# Substitutions in a minibinder against a DUF1203 protein

The target is a bacterial DUF1203 domain-containing protein: MSYKVVPIPSEIARGVRETMRAPQYQHPAFADVAKGYGPCRQCLKTFVRDADERILFTYNSFENLSPLPLPGPVFIHKNECRAYDGDGFPPDLVALPLLFEGFGRDSELLIREPVEKDAIDAQLARIFASAGVRYVNIRNAEAGCFVARVDRA

The starting minibinder, our first baseline: MTEYDEELVNKALSLLKKYRGKEAEKIKRNYERSGNPLELMRRIARLLNRVVKEADEKERMLIQKAVGYFLDKLEIEGVGGEISEEFRRR

A model of the two together, with the target as the first chain:
């Protein structure tokens, strides 16, 4: 296994559920019933639309919380869920419209590609082999929201 | 009617007047006509994103806080998808 998909830290998700505030900016978080697929950024499973409850909050996914790039909204299940800890790509994410973004030092964007759902392992191996790539972010290709981080395993 | 942080909106507009005074004035006039706080926040967030690289460090922190708040409001109301693409790094 050459990579690990890493959800938002469980301590962040727990803190948001307990305080209902964004951890980095202290804005109110918002709870509602899911109107779309998400996914949840802790367990990396899609929501059951019109049934699952979710919390929206502002999150900056960049390594040093740089002023750039700007933060955006993310979702978690309102009710406690287990953080994704699998060895491969999360099954619920495979069919989603996603982007891989490879970042270097100081959060410099080096590579940005649509996820190739039939060749994800090979695609990630190639991206990490590119010079300077330190980590990868998964984004929703349609909405642009942060989904998860990918690290070398 | 959507509740929103009027103080944060005012701070963001003041910053925009410094860098894009005519556009900031247009945003205010549009809101006076429409009364639509979601459109107000969308226009402010879009313009803040365009000026963020010109801003100093303190101003960029204000921009981060304001954009994060406005994008959250737009997302919870179901109208956030169209603006999110503009906020990705190239």
């Amino acid at each position: 296994m050459s990579y690990k998909v890493v959800p938002i830290p469980s301590e962040i998700a727990r803190g948001v559920r307990e305080t209902m505030r964004a951890p980095q900016y202290q804005h109110p978080a918002f709870a509602d019933v899911a109107k779309g697929y998400g996914p949840c950024r802790q367990c990396l499973k899609t929501f059951v639309r019109d049934a699952d409850e979710r919390i929206l909050f502002t999150y900056n996914s960049f390594e040093n919380l740089s002023p750039l790039p700007l933060p955006g909204p993310v979702f978690i299940h309102k009710n406690e869920c287990r953080a994704y800890d699998g060895d491969g790509f999360p099954p619920d994410l495979v069919a989603l419209p996603l982007l891989f973004e490879g970042f270097g030092r100081d959060s410099e964007l080096l590579i940005r590609e649509p996820v190739e759902k039939d060749a994800i392992d090979a695609q990630l191996a190639r991206i990490f082999a590119s010079a300077g790539v330190r980590y990868v972010n998964i984004r929703n290709a349609e909405a642009g929201c942060f989904v998860a981080r990918v690290d070398r395993a | 009617m959507t509740e929103y942080d009027e103080e944060l909106v005012n701070k963001a507009l003041s910053l925009l007047k410094k860098y894009r005074g005519k556009e900031a004035e247009k945003i205010k006039r549009n809101y006076e006509r429409s009364g639509n706080p979601l459109e107000l926040m969308r226009r402010i967030a879009r313009l803040l994103n365009r000026v963020v690289k010109e801003a100093d460090e303190k101003e960029r922190m204000l921009i981060q806080k304001a954009v994060g708040y406005f994008l959250d409001k737009l997302e919870i109301e179901g109208v956030g998808g169209e603006i999110s693409e503009e906020f990705r790094r190239r």

However plausible they look, all structures and binding outcomes here are computed, not measured.

## V52A/Y69N

Binder V52, in helix 3, grazes target L70, while Y69, in helix 4, rests against target H27. Would I regret ordering V52A/Y69N?

Probably; predicted binding gets far worse, and the variant has no reliable pose. Losing the aromatic ring beside target H27 may be responsible, but alanine could also loosen the binder's own packing.

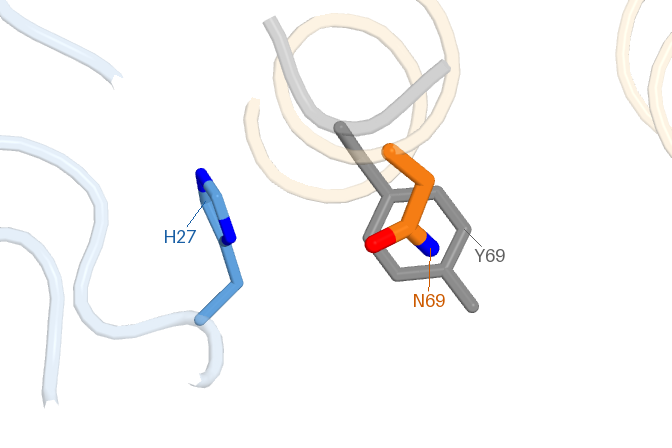
Y69N beside target H27, with the old side chain gray, the new one orange and target residues blue. Here and below, any dashes link polar atoms that lie close in one sampled model; a bond that most other predictions lack is treated as absent in the text.

## Q64R/R89Q

Binder Q64, in helix 4, lies against target Y25 and P71, and R89, in the tail, brushes target R112. Is Q64R/R89Q harmful or helpful?

Very harmful, according to the prediction. No convincing complex forms, perhaps because a long, charged arginine cannot fit where glutamine sits, though the two substitutions are not tested separately.

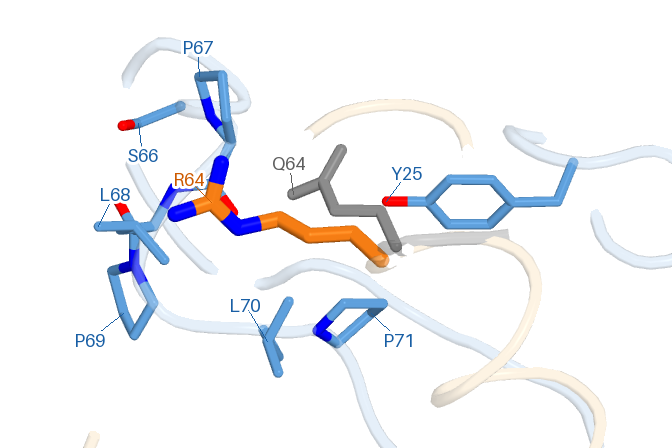
Q64R overlaid on the baseline pose, near target Y25, L70 and P71.

## I76L/R90L

Binder I76, in helix 4, touches target F30 and D32, and its backbone hydrogen-bonds to target K35. The binder's terminal R90 just reaches target L109. Does I76L/R90L compromise binding relative to the baseline?

No, it is a predicted improvement and becomes the baseline. Binder L76 touches only target F30, and L90 has no lasting partner, so the contacts do not explain the gain.

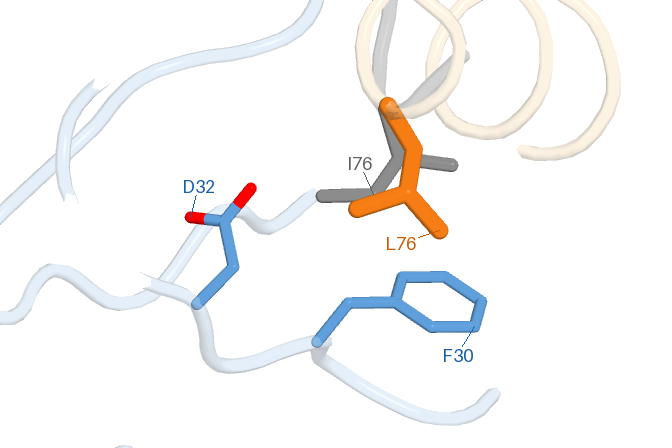
I76L with target F30 and D32.

## R60Y/K65H

In binder helix 4, R60 meets target P67 and K65 meets target Y25. Is the R60Y/K65H variant predicted to improve on the baseline?

No, it is a large step backward, with no dependable placement on the target. Rigid rings may fit these target loops less readily than flexible, positively charged side chains do.

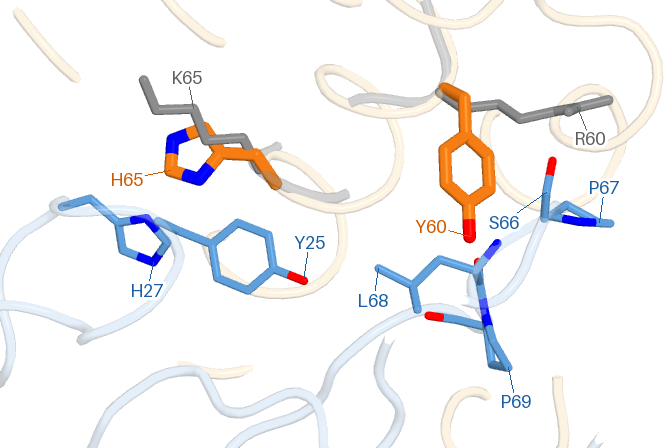
R60Y/K65H overlaid on the baseline pose, near target Y25, H27 and P67.

## N49D/R88H

Binder N49, in helix 3, contacts target L70. In helix 5, R88 hydrogen-bonds to the target's A141 backbone and lies against its G144, close to the like charge of target R112. Is N49D/R88H an order I'd regret?

Probably; modelled binding is much poorer. Binder D49 still touches target L70, but H88 trades arginine's contacts for a bond from its backbone to target R112. Binder Q64 also loses a hydrogen bond to target Y25. These losses, or a carboxylate beside a nonpolar leucine, could explain the decline.

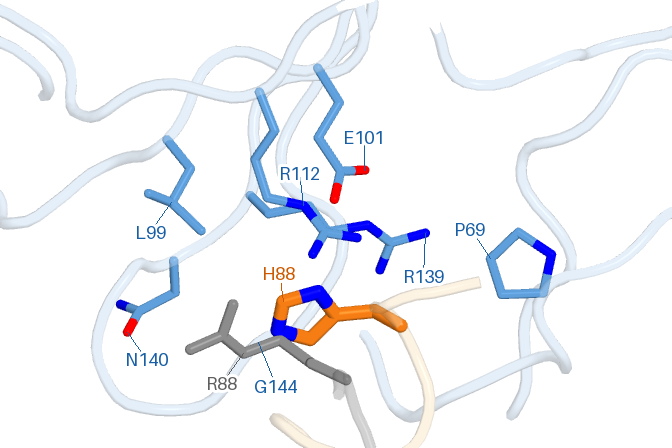
R88H amid target residues including R112, R139 and G144.

## N49E/L76Q

Binder N49 and L76 lean on target L70 and F30, respectively. Does N49E/L76Q help or harm?

Apparently it harms predicted binding severely, leaving no trustworthy pose. Both target partners are hydrophobic, so a charge beside one and a polar amide beside the other may each be costly to shield from water.

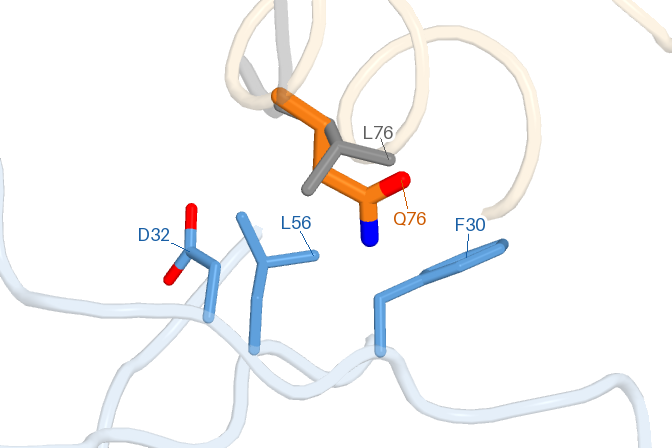
L76Q overlaid on the baseline pose, with target F30, D32 and L56.

## Q64L/L76I

In this baseline, binder Q64 nestles among target Y25, L68, L70 and P71, hydrogen-bonding to the target's Y25, N60 and the backbone of its L68 and P69. Binder L76 touches target F30. Does Q64L/L76I compromise binding?

Yes, badly, in the prediction. The binder shifts, its L64 has no persistent contact, and its I76 only skims target K35. Since the starting design accommodates isoleucine at 76, the likelier cause is that leucine cannot make glutamine's hydrogen bonds.

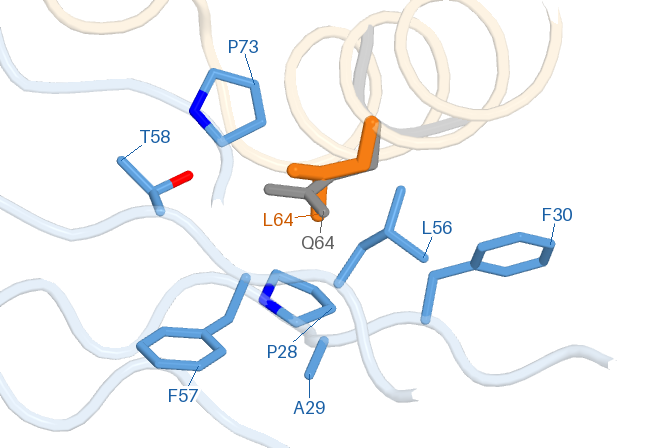
Q64L with the old binder overlaid on the new pose, near target F30, L56, T58 and P73.

## E75F/S84V

Binder E75, in helix 4, lies across target L56, P73 and F75. In helix 5, S84 touches target A143 and hydrogen-bonds to its backbone. Should we expect E75F/S84V to improve on the baseline?

No, the two are predicted to be roughly equal, and the baseline stays. Both new side chains contact target P73, A143 and C145, and the valine also reaches target G144. Added nonpolar packing may offset the lost hydrogen bond.

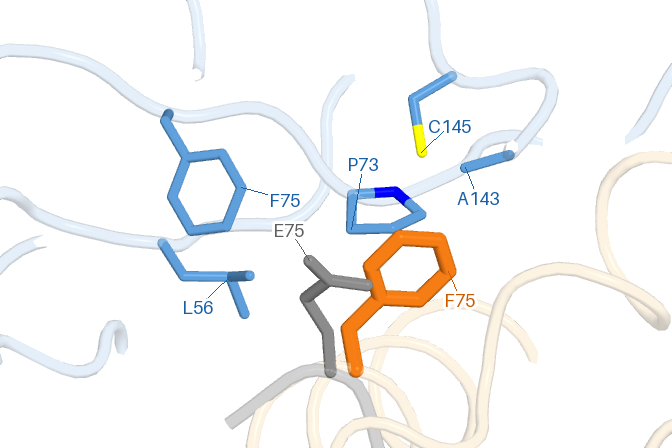
E75F with target L56, P73, F75, A143 and C145.

## V52A/Y69Q

Binder V52 lightly touches target L70, and Y69 sits against target H27. As far as binding goes, would I be sorry to order V52A/Y69Q?

Probably; the computed result is far worse, with no settled pose. Glutamine, like asparagine, may be a poor stand-in for a ring against histidine. Yet both variants also carry V52A, which could equally account for both results.

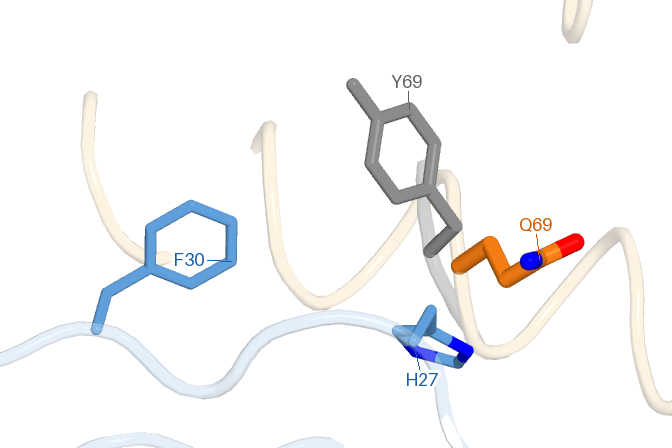
Y69Q overlaid on the baseline pose, with target H27 and F30.

## L76P/S84N

Binder L76 contacts target F30, while S84 bonds to the backbone of target A143. Is L76P/S84N helpful or harmful?

Strongly harmful, it seems: the prediction yields no credible complex. Proline lacks the backbone hydrogen that a helix relies on and may distort helix 4, although asparagine could contribute too.

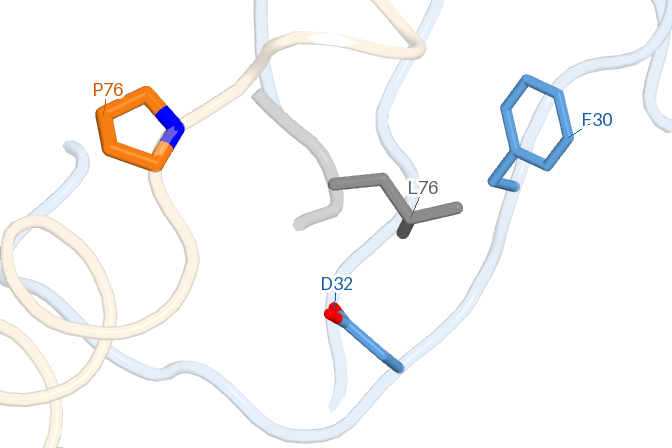
L76P overlaid on the baseline pose, with target F30 and D32.

## Q64I/E75S

Binder Q64 hydrogen-bonds to target Y25, N60 and nearby loop backbone, and E75 covers target L56, P73 and F75. Does Q64I/E75S weaken binding relative to the baseline?

Yes, the predicted loss is large. Binder I64 still touches target Y25, L70 and P71 but makes no hydrogen bonds, and S75 keeps only target P73. New contacts, from binder D72 to target F30 and binder L90 to target L70, apparently cannot make up for the missing bonds and reduced coverage.

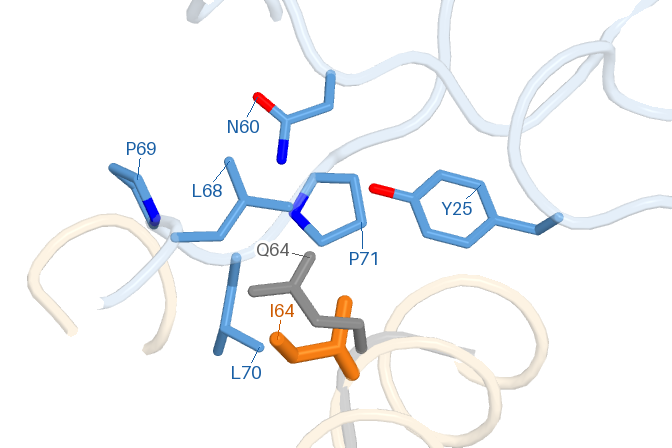
Q64I among target residues including Y25, N60, L70 and P71.

## Y69H/S84E

Binder Y69 abuts target H27, and S84 bonds to the target's A143 backbone. Is Y69H/S84E expected to be an advance on the baseline?

No, it is a major predicted setback. Binder H69 keeps its contact with target H27, but E84 moves to target P73, and binder R88 leaves target G144. A charge on this largely nonpolar patch may be unfavorable, as may the smaller ring at 69.

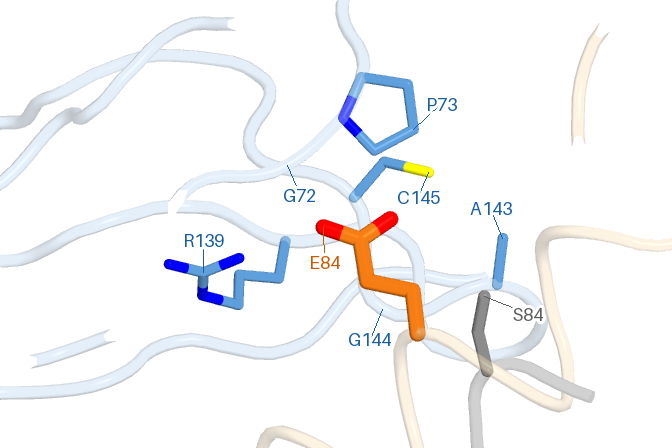
S84E near target P73, R139, A143 and G144.

## Q64L/G68S

Binder Q64 makes its network of hydrogen bonds around target Y25. One helical turn along, the backbone of G68 bonds to target T58. Would ordering Q64L/G68S be cause for regret?

Probably; expected binding falls sharply, and no clear pose emerges. Leucine again removes the amide, and serine may crowd a spot where glycine lets the helix approach the target's strand closely.

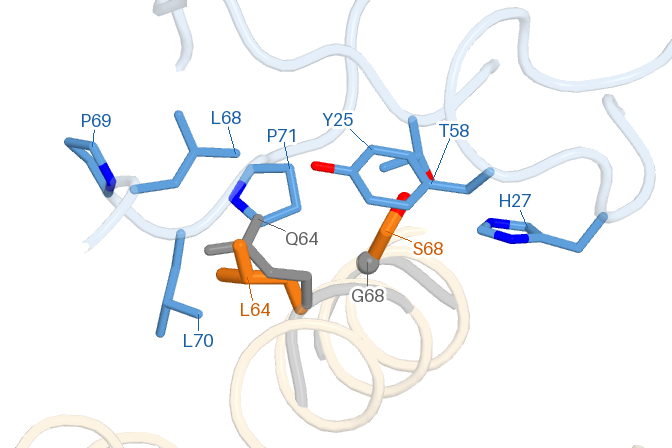
Q64L/G68S overlaid on the baseline pose, near target Y25, H27, T58 and P71.

## K65M/D72W

Binder K65 touches target Y25. Also in helix 4, D72 sits against target L56 and T58, hydrogen-bonding to both the side chain and backbone of that threonine. Does K65M/D72W do harm or good?

Great harm, by the prediction, and the binder cannot be placed with any certainty. Tryptophan is the likelier cause, being bulky and unable to accept aspartate's hydrogen bonds, but methionine is not cleared.

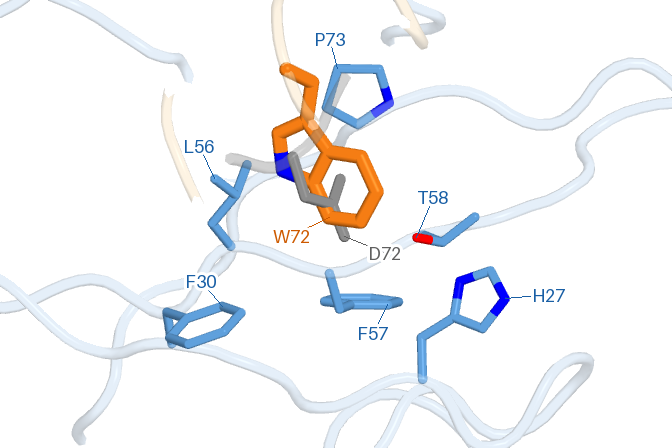
D72W near target F30, L56, T58 and P73.

## S84Q/R88Y

Binder S84 and R88 bond to the target backbone at A143 and A141, respectively, with the arginine against target G144 and near target R112. Does S84Q/R88Y compromise binding?

No, predicted binding improves, and this variant becomes the baseline. Binder Q84 and L71 now touch target P73. Binder Y88 lies against target R139 and G144, hydrogen-bonds to the target backbone at P71 and G72, and bonds through its own backbone to target R112. Better packing and relief of charge repulsion are plausible reasons, though neither substitution can claim the gain alone.

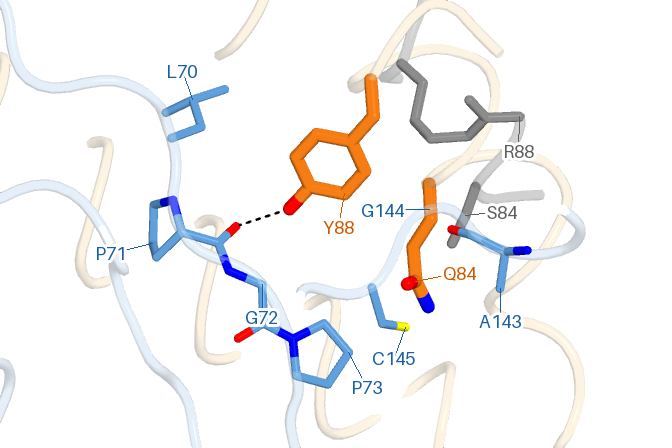
S84Q/R88Y near target P71, G72, P73 and G144.

## L76I/Y88F

Binder L76 now contacts target F30 and L56, while Y88 bonds to the backbone of target P71 and G72. Is L76I/Y88F predicted to better the baseline?

No, it comes out about level, so the baseline is kept. Binder I76 retains both partners and adds target D32 and a backbone bond to target K35, while binder D72 gains target F57. Binder F88 rests on target L70, G72 and G144 without hydrogen bonds. The ring may matter more than its hydroxyl, unless the gains elsewhere hide a loss.

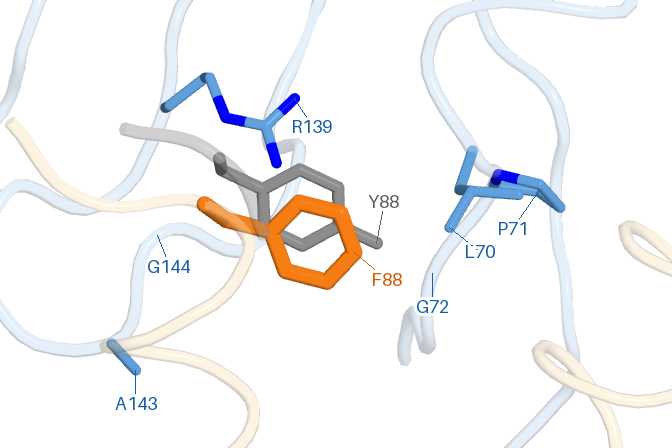
Y88F near target L70, P71, G72 and G144.

## The design carrying I76L/S84Q/R88Y/R90L

The best design overall has a confidently modelled interface and is predicted to bind far better than the start: MTEYDEELVNKALSLLKKYRGKEAEKIKRNYERSGNPLELMRRIARLLNRVVKEADEKERMLIQKAVGYFLDKLELEGVGGEIQEEFYRL

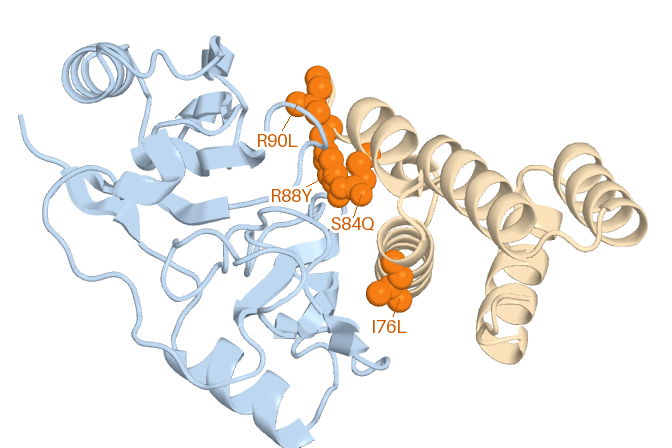
The whole final complex, with the target pale blue, the binder pale orange and the side chains from I76L/S84Q/R88Y/R90L as orange spheres.

## What this target wants from a binder

The predictions favor a binder whose helix 4 crosses the target's strands, held by a few polar anchors. These are a glutamine at 64 bonding to target Y25, and a glycine at 68 and aspartate at 72 bonding to target T58. Around them, the favored designs keep tyrosine at 69 against target H27, leucine or isoleucine at 76 against target F30, and a sizeable side chain at 75, glutamate or phenylalanine, over target P73.

In helix 5, the predictions favor tyrosine or phenylalanine at 88 beside target G144, along with an uncharged residue such as glutamine at 84. Leucine at binder 90 reaches target L99 in the final model, though its own contribution is unclear.

They disfavor acidic residues at binder 49 or 84, glutamine or proline at 76, rings at 60 and 65 together, V52A combined with an amide at 69, and replacement of any anchor. Because every variant pairs two substitutions, these preferences for individual positions remain inferences.